Student: I want to learn what makes a nanobody a better binder for one target, the bacterial GTP-binding protein TypA/BipA, possibly just one domain of it. These are the sequences.
Target: MVRRFDSFDEYKGEIPQRANGVAIAQEEGVSTGYALFSIQERVQMFIEPGIKVYEGMIIGMNSRSDDMIVNPCKAKKATNMRASGNDDAIKLSPPRTFTLEEALEFINNDELVEVVPDDIRIRKKILNELERRRSGR
Starting nanobody: QVQLVESGGGLVQAGGSLRLSCVVSGSDINFYVPGWYRQAPGKQRELVAAIAGLTNTKYVDSVKGRFTISKDNAKKTVYLQMNSLKPEDTADYFCNLRDQFPRGHQVWGQGTQVTVSS

Backbone model:
Amino acid sequence: MVRRFDSFDEYKGEIPQRANGVAIAQEEGVSTGYALFSIQERVQMFIEPGIKVYEGMIIGMNSRSDDMIVNPCKAKKATNMRASGNDDAIKLSPPRTFTLEEALEFINNDELVEVVPDDIRIRKKILNELERRRSGR
Amino acid sequence: QVQLVESGGGLVQAGGSLRLSCVVSGSDINFYVPGWYRQAPGKQRELVAAIAGLTNTKYVDSVKGRFTISKDNAKKTVYLQMNSLKPEDTADYFCNLRDQFPRGHQVWGQGTQVTVSS
């Protein structure tokens, strides 16, 4: 008889604001399973492989407090042509999905939510990394 | 499948101390906001303490200065150090992990009873 598990959250105490940093895409491209497999070691990902990204797009939440720049578009290089054998299916954690309301509650002052026809995305307000650094002084 | 197991509750005299522990399995606690809640008989469950990251803490006013929430990422454990306990602190204490999205998913432990005798 546990129907009202979620109602306690709406009526009880404040929780702290987000302390985790975000993982920020380095450049435009398409995400790969190869890249995300490495990234997921520190990042709760918001995207799966095959998603278009751009510089400044937030593709996940860092387990640590600082923002980090990642390349989610890295491909397995041809130099791994001997990758026969045990290169089984890459195990990726399911991406964390979110509603518009959840995204708006998640973002910090230097971030914003983009709504496009088929997706909700989170990004830095200033997309270029060098420009963003200069604005933070 | 994330699971939480609390321990450390018990009977203690007023002025005493207890340390509650919550061992987390099935996930990395860094992606969550851990917290401790309590519920006394006949009252609603209330937040006692929560911690985001390592140092971003919140406490209910009645425990500030007496209780300290902390976590150990290597041991996947969340702690509540309770000092200067008062009879008013008597309650069931529950460990909670909340998604970093405020209305996100929560996982609850089964609770551990704390009884403070005068």
How does the starting design sit?

Tutor: All three binding loops take part. In CDR1, F31 lies against the target's strand residues V43, Q44 and M61, with R42 and S63 beside them, while N30 rests on S63 and its backbone hydrogen-bonds to N20. CDR2 covers the target loop around P16: N56 hydrogen-bonds to the backbone of Q17, and K58 forms a salt bridge with E14. In CDR3, D99 pairs with the target's R96, F101 sits among F46, R96, F98, E102 and F106, and R103 pairs with the acids E101 and E105. Every structure and every outcome we discuss is computed; none has been measured in a laboratory.

Student: The starting design is the reference, then. I'd be much obliged if you could tell me whether N56Y/R98H, one mutation in CDR2 and one in CDR3, improves the affinity of this binder for the target.

Tutor: No, predicted affinity drops, and the reference stays. N56 gives a side-chain hydrogen bond to the backbone of the target's Q17, and R98 lies against I15. The model can't place either replacement reliably. Tyrosine is much bulkier than asparagine, which may suit the spot by Q17 poorly, but the two mutations can't be separated.

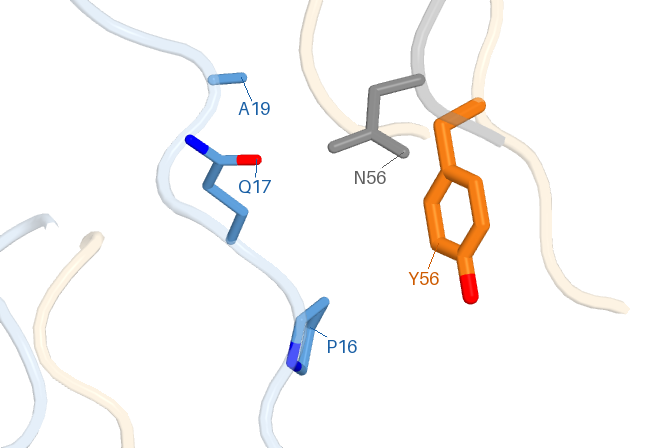
N56Y near the target's P16, Q17 and A19, with the old side chain in gray, the new one in orange and the target's residues in blue. The close-ups each come from a single predicted structure, whose polar contacts are dashed; only those that persist from model to model count as bonds in the text.

Student: Does N30D/F31Y, two neighbours in CDR1, reduce binding to the target?

Tutor: Yes, the model expects it to reduce binding, so the reference is unchanged. N30 is a neutral residue resting on S63, and F31 covers the strand residues V43, Q44 and M61. Neither new side chain gets a dependable position. Aspartate brings a negative charge and tyrosine a polar hydroxyl, and either could be the problem.

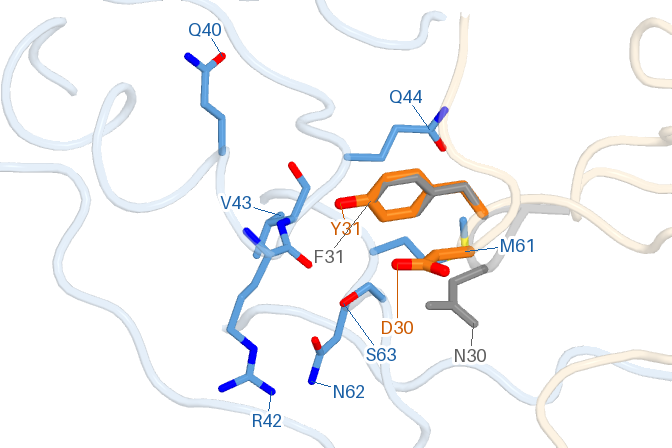
N30D and F31Y beside the target's Q40, R42, V43, Q44, M61, N62 and S63.

Student: What is the expected binding outcome of N30Y/Q106Y? The second position is at the far end of CDR3.

Tutor: Probably diminished binding, and the reference holds its place. Q106 has no steady contact with the target to begin with, whereas N30 touches S63. Both tyrosines are left without a trustworthy placement. A large ring may fit poorly where a small polar side chain meets a serine, though the pairing leaves that open.

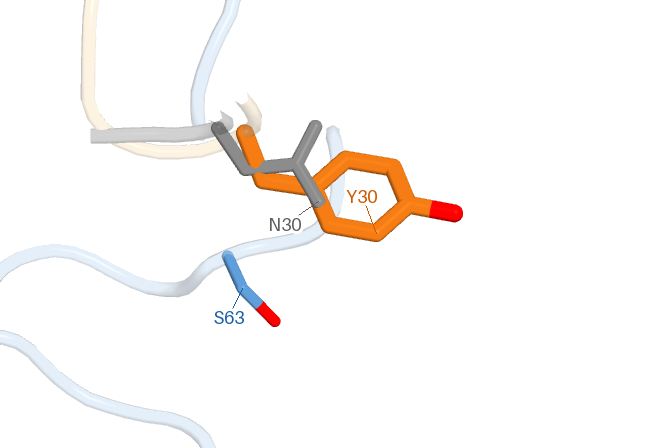
N30Y next to the target's S63.

Student: How would you characterise the impact of N30Y/F31I on the bound state?

Tutor: The bound state is destabilised, by prediction, and the mutations are not kept. The same tyrosine at 30 now comes with isoleucine in place of F31, the ring that spans R42, V43, Q44, M61 and S63. The model settles on no position for either. Isoleucine stays greasy but loses the flat aromatic face, which may cost some cover over the strands.

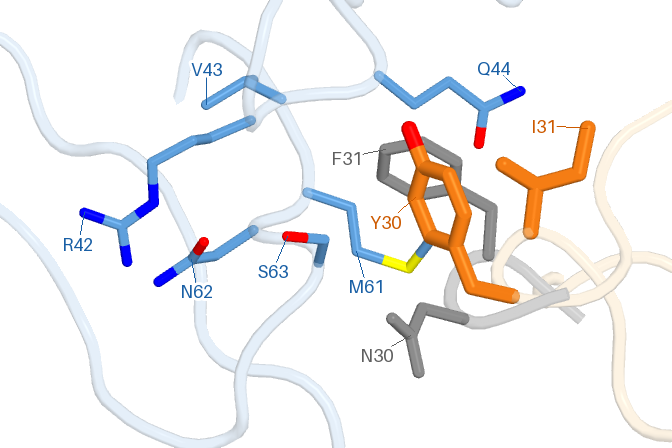
N30Y and F31I near the target's R42, V43, Q44, M61, N62 and S63.

Student: Good or bad for binding: P102R? This CDR3 proline leans on the target's E105, so a positive charge sounds inviting.

Tutor: Bad, according to the prediction, and this time a single mutation is responsible. The reference keeps P102. Arginine should attract an acid like E105, yet the model finds no firm place for it. The contacts don't explain the loss; they show only that a matching charge is not enough here.

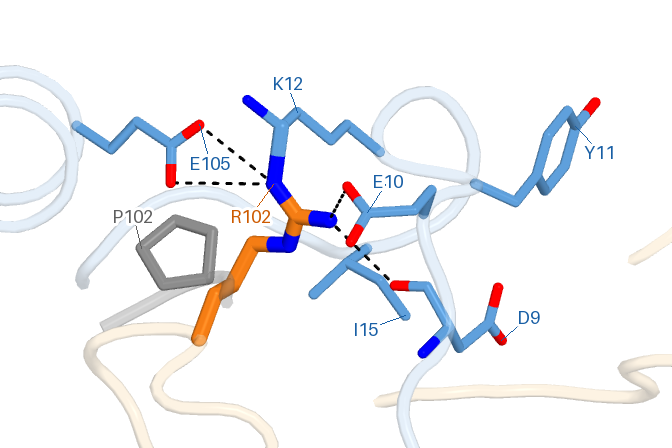
P102R near the target's D9, E10, Y11, K12, I15 and E105.

Student: Which direction does binding move with N30L/I51L, in CDR1 and CDR2?

Tutor: Downward, in the model's estimate, with the reference unchanged. I51 only grazes P16, so it has little contact to lose. N30 loses its polar side chain beside S63, and leucine can't hydrogen-bond there, which may matter. Neither leucine is placed with confidence, and the shares of blame stay unknown.

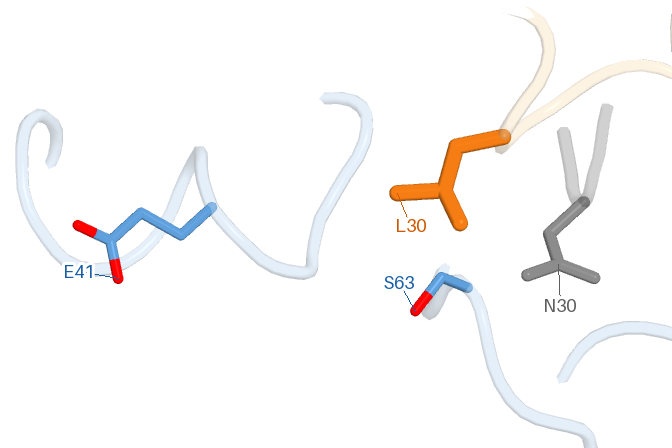
N30L beside the target's E41 and S63.

Student: I'd be much obliged if you could tell me whether K58D/G104W, in CDR2 and CDR3, improves the affinity of this binder for the target.

Tutor: No, affinity is predicted to drop, and the reference remains. K58 pairs with the target's E14 and lies on P16; G104 comes only lightly near R96 and E102. Aspartate at 58 would set acid against acid, a likely source of repulsion. The bulky tryptophan may do harm too, and neither new side chain has a clear position.

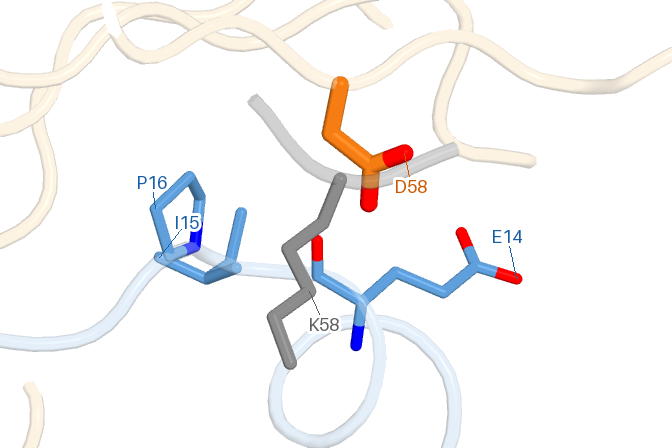
K58D near the target's E14, I15 and P16.

Student: Does P34A, at the end of CDR1, reduce binding to the target?

Tutor: No, predicted binding holds at about the same level, and the mutation isn't carried forward. P34 has no steady contact with the target, and neither does the alanine. The one gain is elsewhere, where K58 now also touches I15. A residue that doesn't meet the target can plausibly change without much effect.

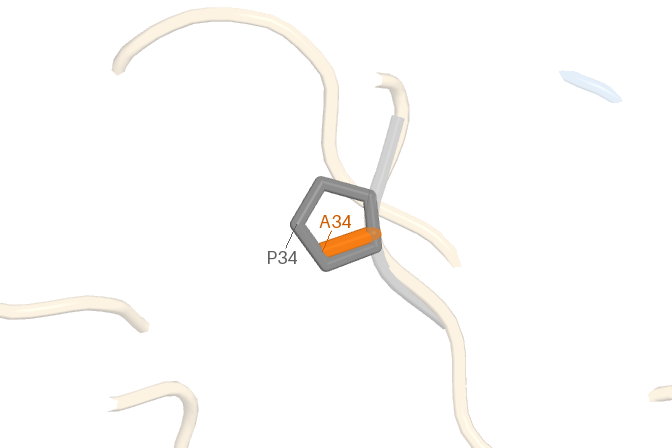
P34A, with no target residue close enough to be drawn.

Student: What is the expected binding outcome of F101D, in the middle of CDR3?

Tutor: Probably much diminished binding; this is a large predicted loss, and the reference keeps F101. The phenylalanine touches F46, R96, F98, E102 and F106. Aspartate has no greasy surface to offer the phenylalanines, and its charge is the same as that of E102. That likely explains why the model can't seat it.

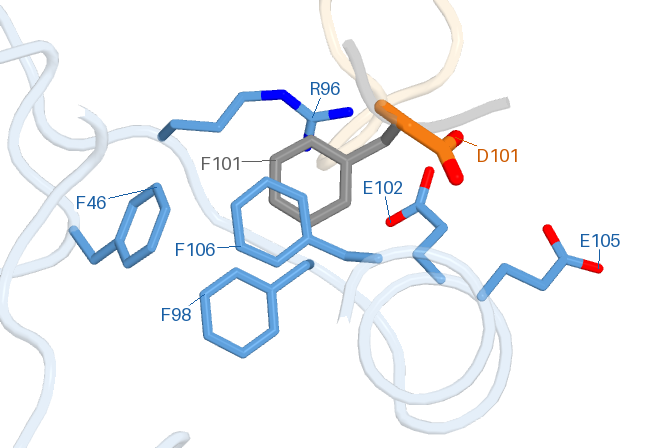
F101D laid onto the earlier design's pose, with the target's F46, R96, F98, E102, E105 and F106.

Student: How would you characterise the impact of F31Y/V33Y, both in CDR1, on the bound state?

Tutor: The bound state is stabilised, by prediction, and this candidate becomes the reference. Y31 still covers V43, Q44, M61 and S63, and its side chain now hydrogen-bonds to the backbone of R42, V43 and Q44. Y33 stays on P16 and adds a bond to the backbone of Q17. The binder also shifts: L54 reaches A19, while L47, A50 and N56 lose their contacts with G13, P16 and Q17. The new hydrogen bonds may outweigh those losses, but the tyrosines can't be credited separately.

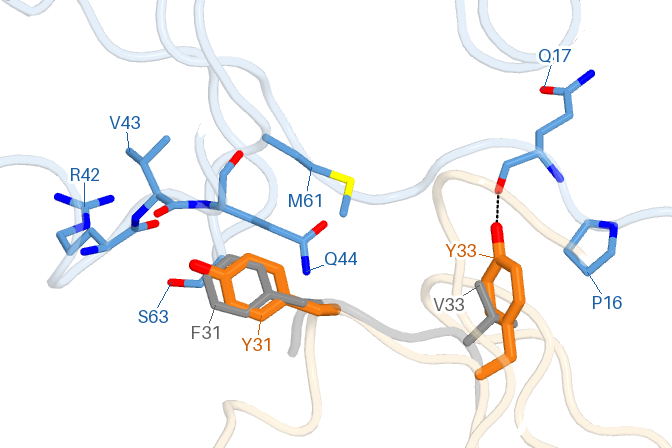
F31Y and V33Y near the target's P16, Q17, R42, V43, Q44, M61 and S63.

Student: Good or bad for binding: Y31F/Y33N? That restores the phenylalanine at 31 and puts an asparagine at 33.

Tutor: Good, the model says, and the reference now carries F31 and N33. F31 gives up the tyrosine's hydrogen bonds but covers R42, V43, Q44, M61 and S63. N33 barely reaches P16 and loses the bond to Q17. The pose moves again: L54 gains N20, F101 gains R96 and P102 gains I15, while K58 loses its salt bridge with E14 and P102 leaves E102. The better fit of L54 and CDR3 may compensate, but the contacts don't settle it.

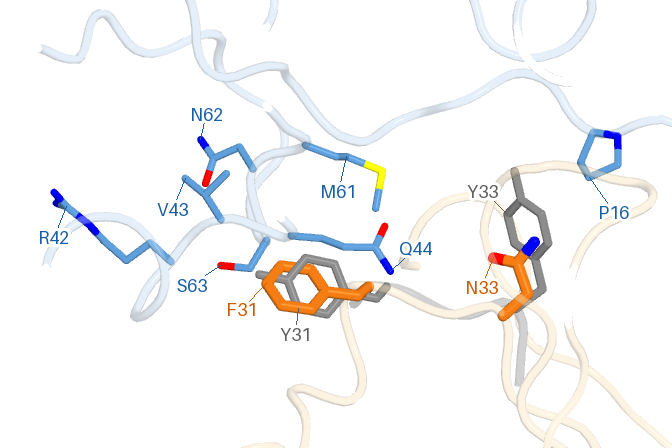
Y31F and Y33N near the target's P16, R42, V43, Q44, M61, N62 and S63.

Student: Which direction does binding move with F31V/L54V, in CDR1 and CDR2?

Tutor: Sharply downward, by prediction, so F31 and L54 both stay. L54 now lies over A19, N20, R64 and S65, and F31 over the strands. Valine is smaller than either original, so both patches probably lose contact surface. The model doesn't fix a position for either valine, and the pair can't be untangled.

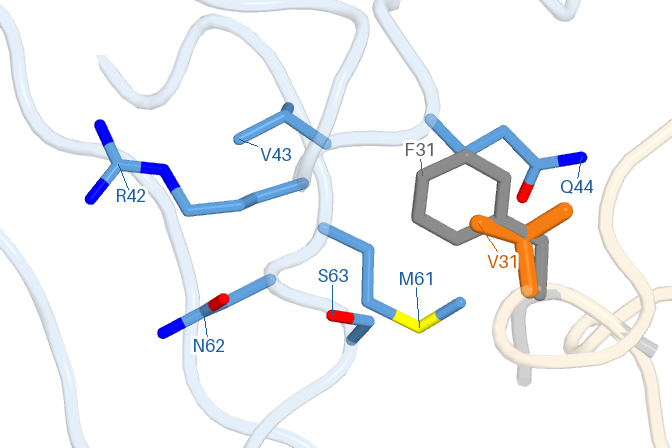
F31V near the target's R42, V43, Q44, M61, N62 and S63.

Student: I'd be much obliged if you could tell me whether F101I improves the affinity of this binder for the target.

Tutor: Yes, predicted affinity improves, and the reference now has I101. The isoleucine touches E102, E105 and F106, giving up F46, R96 and F98. As the pose shifts, R103 gains contact with E105, including a hydrogen bond from its backbone, while P102 leaves I15. Isoleucine keeps the greasy character that aspartate lacks, and the closer hold of R103 on E105 may be what tips the balance.

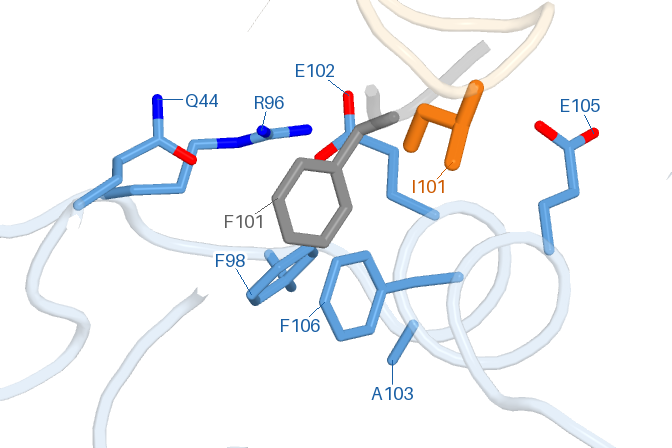
F101I near the target's Q44, R96, F98, E102, A103, E105 and F106.

Student: Does R103G, two positions along CDR3, reduce binding to the target?

Tutor: Yes, it is predicted to reduce it, and by a large margin. The reference keeps R103, which pairs with E105 and also touches E101. Glycine has no side chain and only skims R96 and E102. I101 is displaced too, from E102, E105 and F106 to Q44, M61 and R96. Losing the positive charge beside those acids is the likely cause.

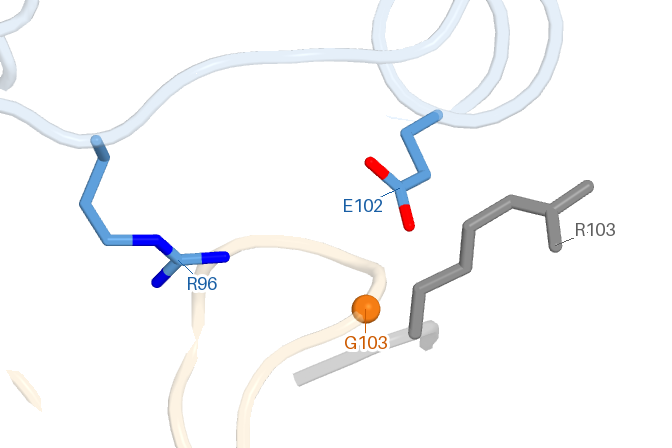
R103G, with the old binder laid onto the new pose, near the target's R96 and E102.

Student: What is the expected binding outcome of D28Y/F31T, both in CDR1?

Tutor: Probably far weaker binding, so neither mutation is kept. D28 barely meets S63, while F31 is the broad contact on the strands. Threonine is small and partly polar, and likely covers much less of V43 and M61. Both new side chains lack a reliable placement, and Y28 may contribute to the loss.

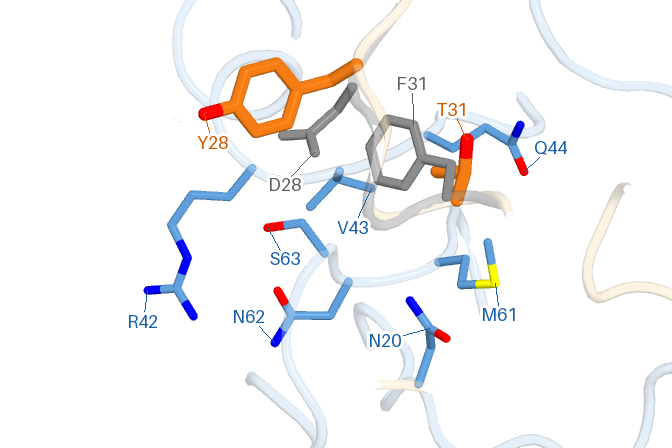
D28Y and F31T laid onto the earlier design's pose, near the target's N20, R42, V43, Q44, M61, N62 and S63.

Student: How would you characterise the impact of F31Y/G53L on the bound state? The second mutation is in CDR2.

Tutor: The bound state is strongly destabilised, by prediction, and the reference stands. G53 only brushes A19, so leucine adds bulk where there was none, which may crowd that loop. Tyrosine at 31 appears in an earlier improvement, but with a different partner and in a different pose. Here neither side chain is placed well enough to say which one matters.

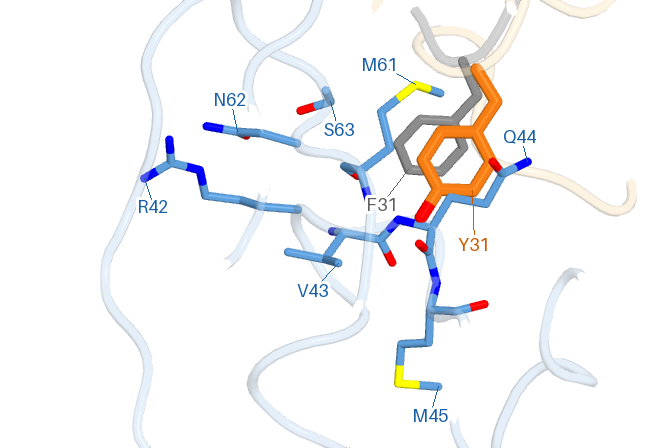
F31Y laid onto the earlier design's pose, near the target's R42, V43, Q44, M45, M61, N62 and S63.

Student: Good or bad for binding: Y32W, in CDR1?

Tutor: Neither good nor bad, as the model sees it, and the reference keeps Y32. The tyrosine barely touches Q44, and the tryptophan has no steady contact at all. The pose shifts, and P102 picks up F8. With so little contact at 32 before or after, a flat result is unsurprising.

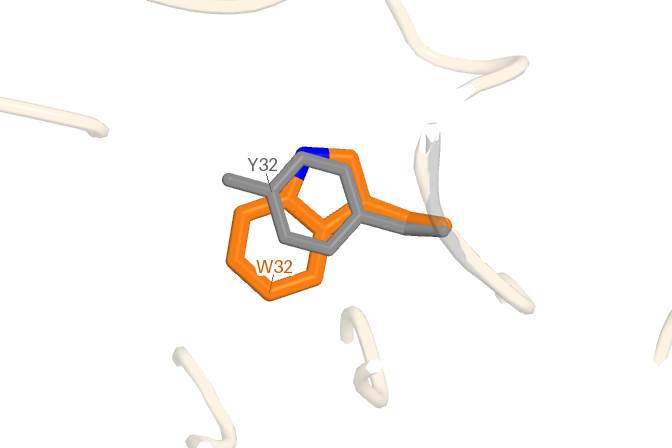
Y32W, with the old binder laid onto the new pose and no target residue close enough to be drawn.

Student: Which direction does binding move with D28L, at the edge of CDR1?

Tutor: Upward, by prediction, and L28 joins the reference. D28 hardly touches S63; L28 lightly meets both S63 and E41 as the pose shifts. Removing a negative charge near the acid E41 may ease some repulsion, though such slight contacts don't fully account for the gain.

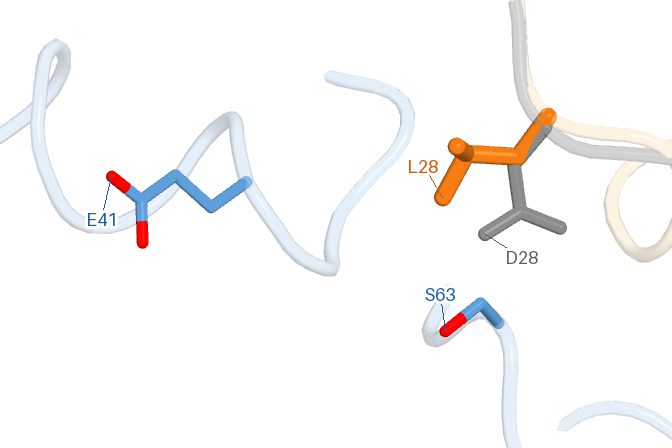
D28L, with the old binder laid onto the new pose, near the target's E41 and S63.

Student: Which design is the overall best, and how does it compare with the start?

Tutor: It is this last reference, which differs from the start by D28L/V33N/F101I and is predicted to bind far better.
Final nanobody: QVQLVESGGGLVQAGGSLRLSCVVSGSLINFYNPGWYRQAPGKQRELVAAIAGLTNTKYVDSVKGRFTISKDNAKKTVYLQMNSLKPEDTADYFCNLRDQIPRGHQVWGQGTQVTVSS

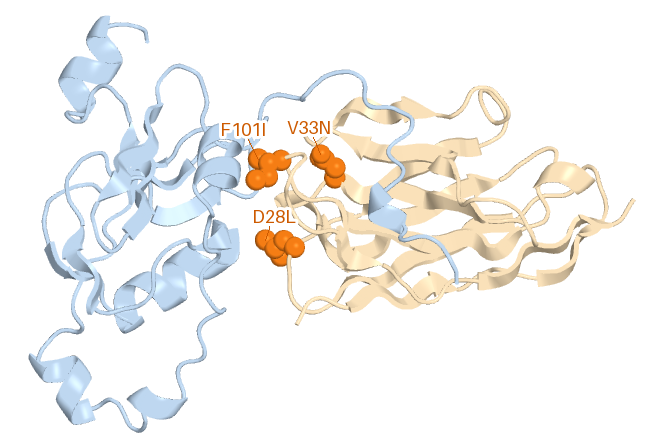
The whole final complex, with the target in pale blue, the binder in pale orange and the side chains that differ from the start as orange spheres.

Student: So what does this target want from a binder?

Tutor: The predictions favor a broad greasy side chain at 31, over the target's V43, Q44 and M61. Phenylalanine is in the final design, and the valine, isoleucine and threonine candidates all fall, though each carries a second mutation. Tyrosine has mixed results, always in company.

At 30, they favor keeping asparagine, which in the final model hydrogen-bonds to the backbone of S63. Aspartate, tyrosine and leucine all appear in weaker candidates, again never alone.

In CDR3 the evidence is cleaner. Position 101 wants a greasy side chain against F106 and the nearby helix: isoleucine improves on phenylalanine, and aspartate is a large loss. Position 103 wants arginine, facing E101 and E105. Keep D99 as well, since it pairs with R96, although no mutation tests it. Proline at 102 is favored over arginine, so extra positive charge near those acids isn't automatically useful.

In CDR2, L54 is worth keeping over A19, N20 and S65, with the caution that its only replacement comes alongside F31V. At the edge of CDR1, leucine is favored over aspartate at 28.

The contacts around P16 seem more negotiable: the bonds from N56 to Q17 and from K58 to E14 both disappear along the way to better predicted designs. Avoid placing acids against the target's acidic helix, shrinking the side chains that cover its strands, or judging a candidate by its number of hydrogen bonds alone.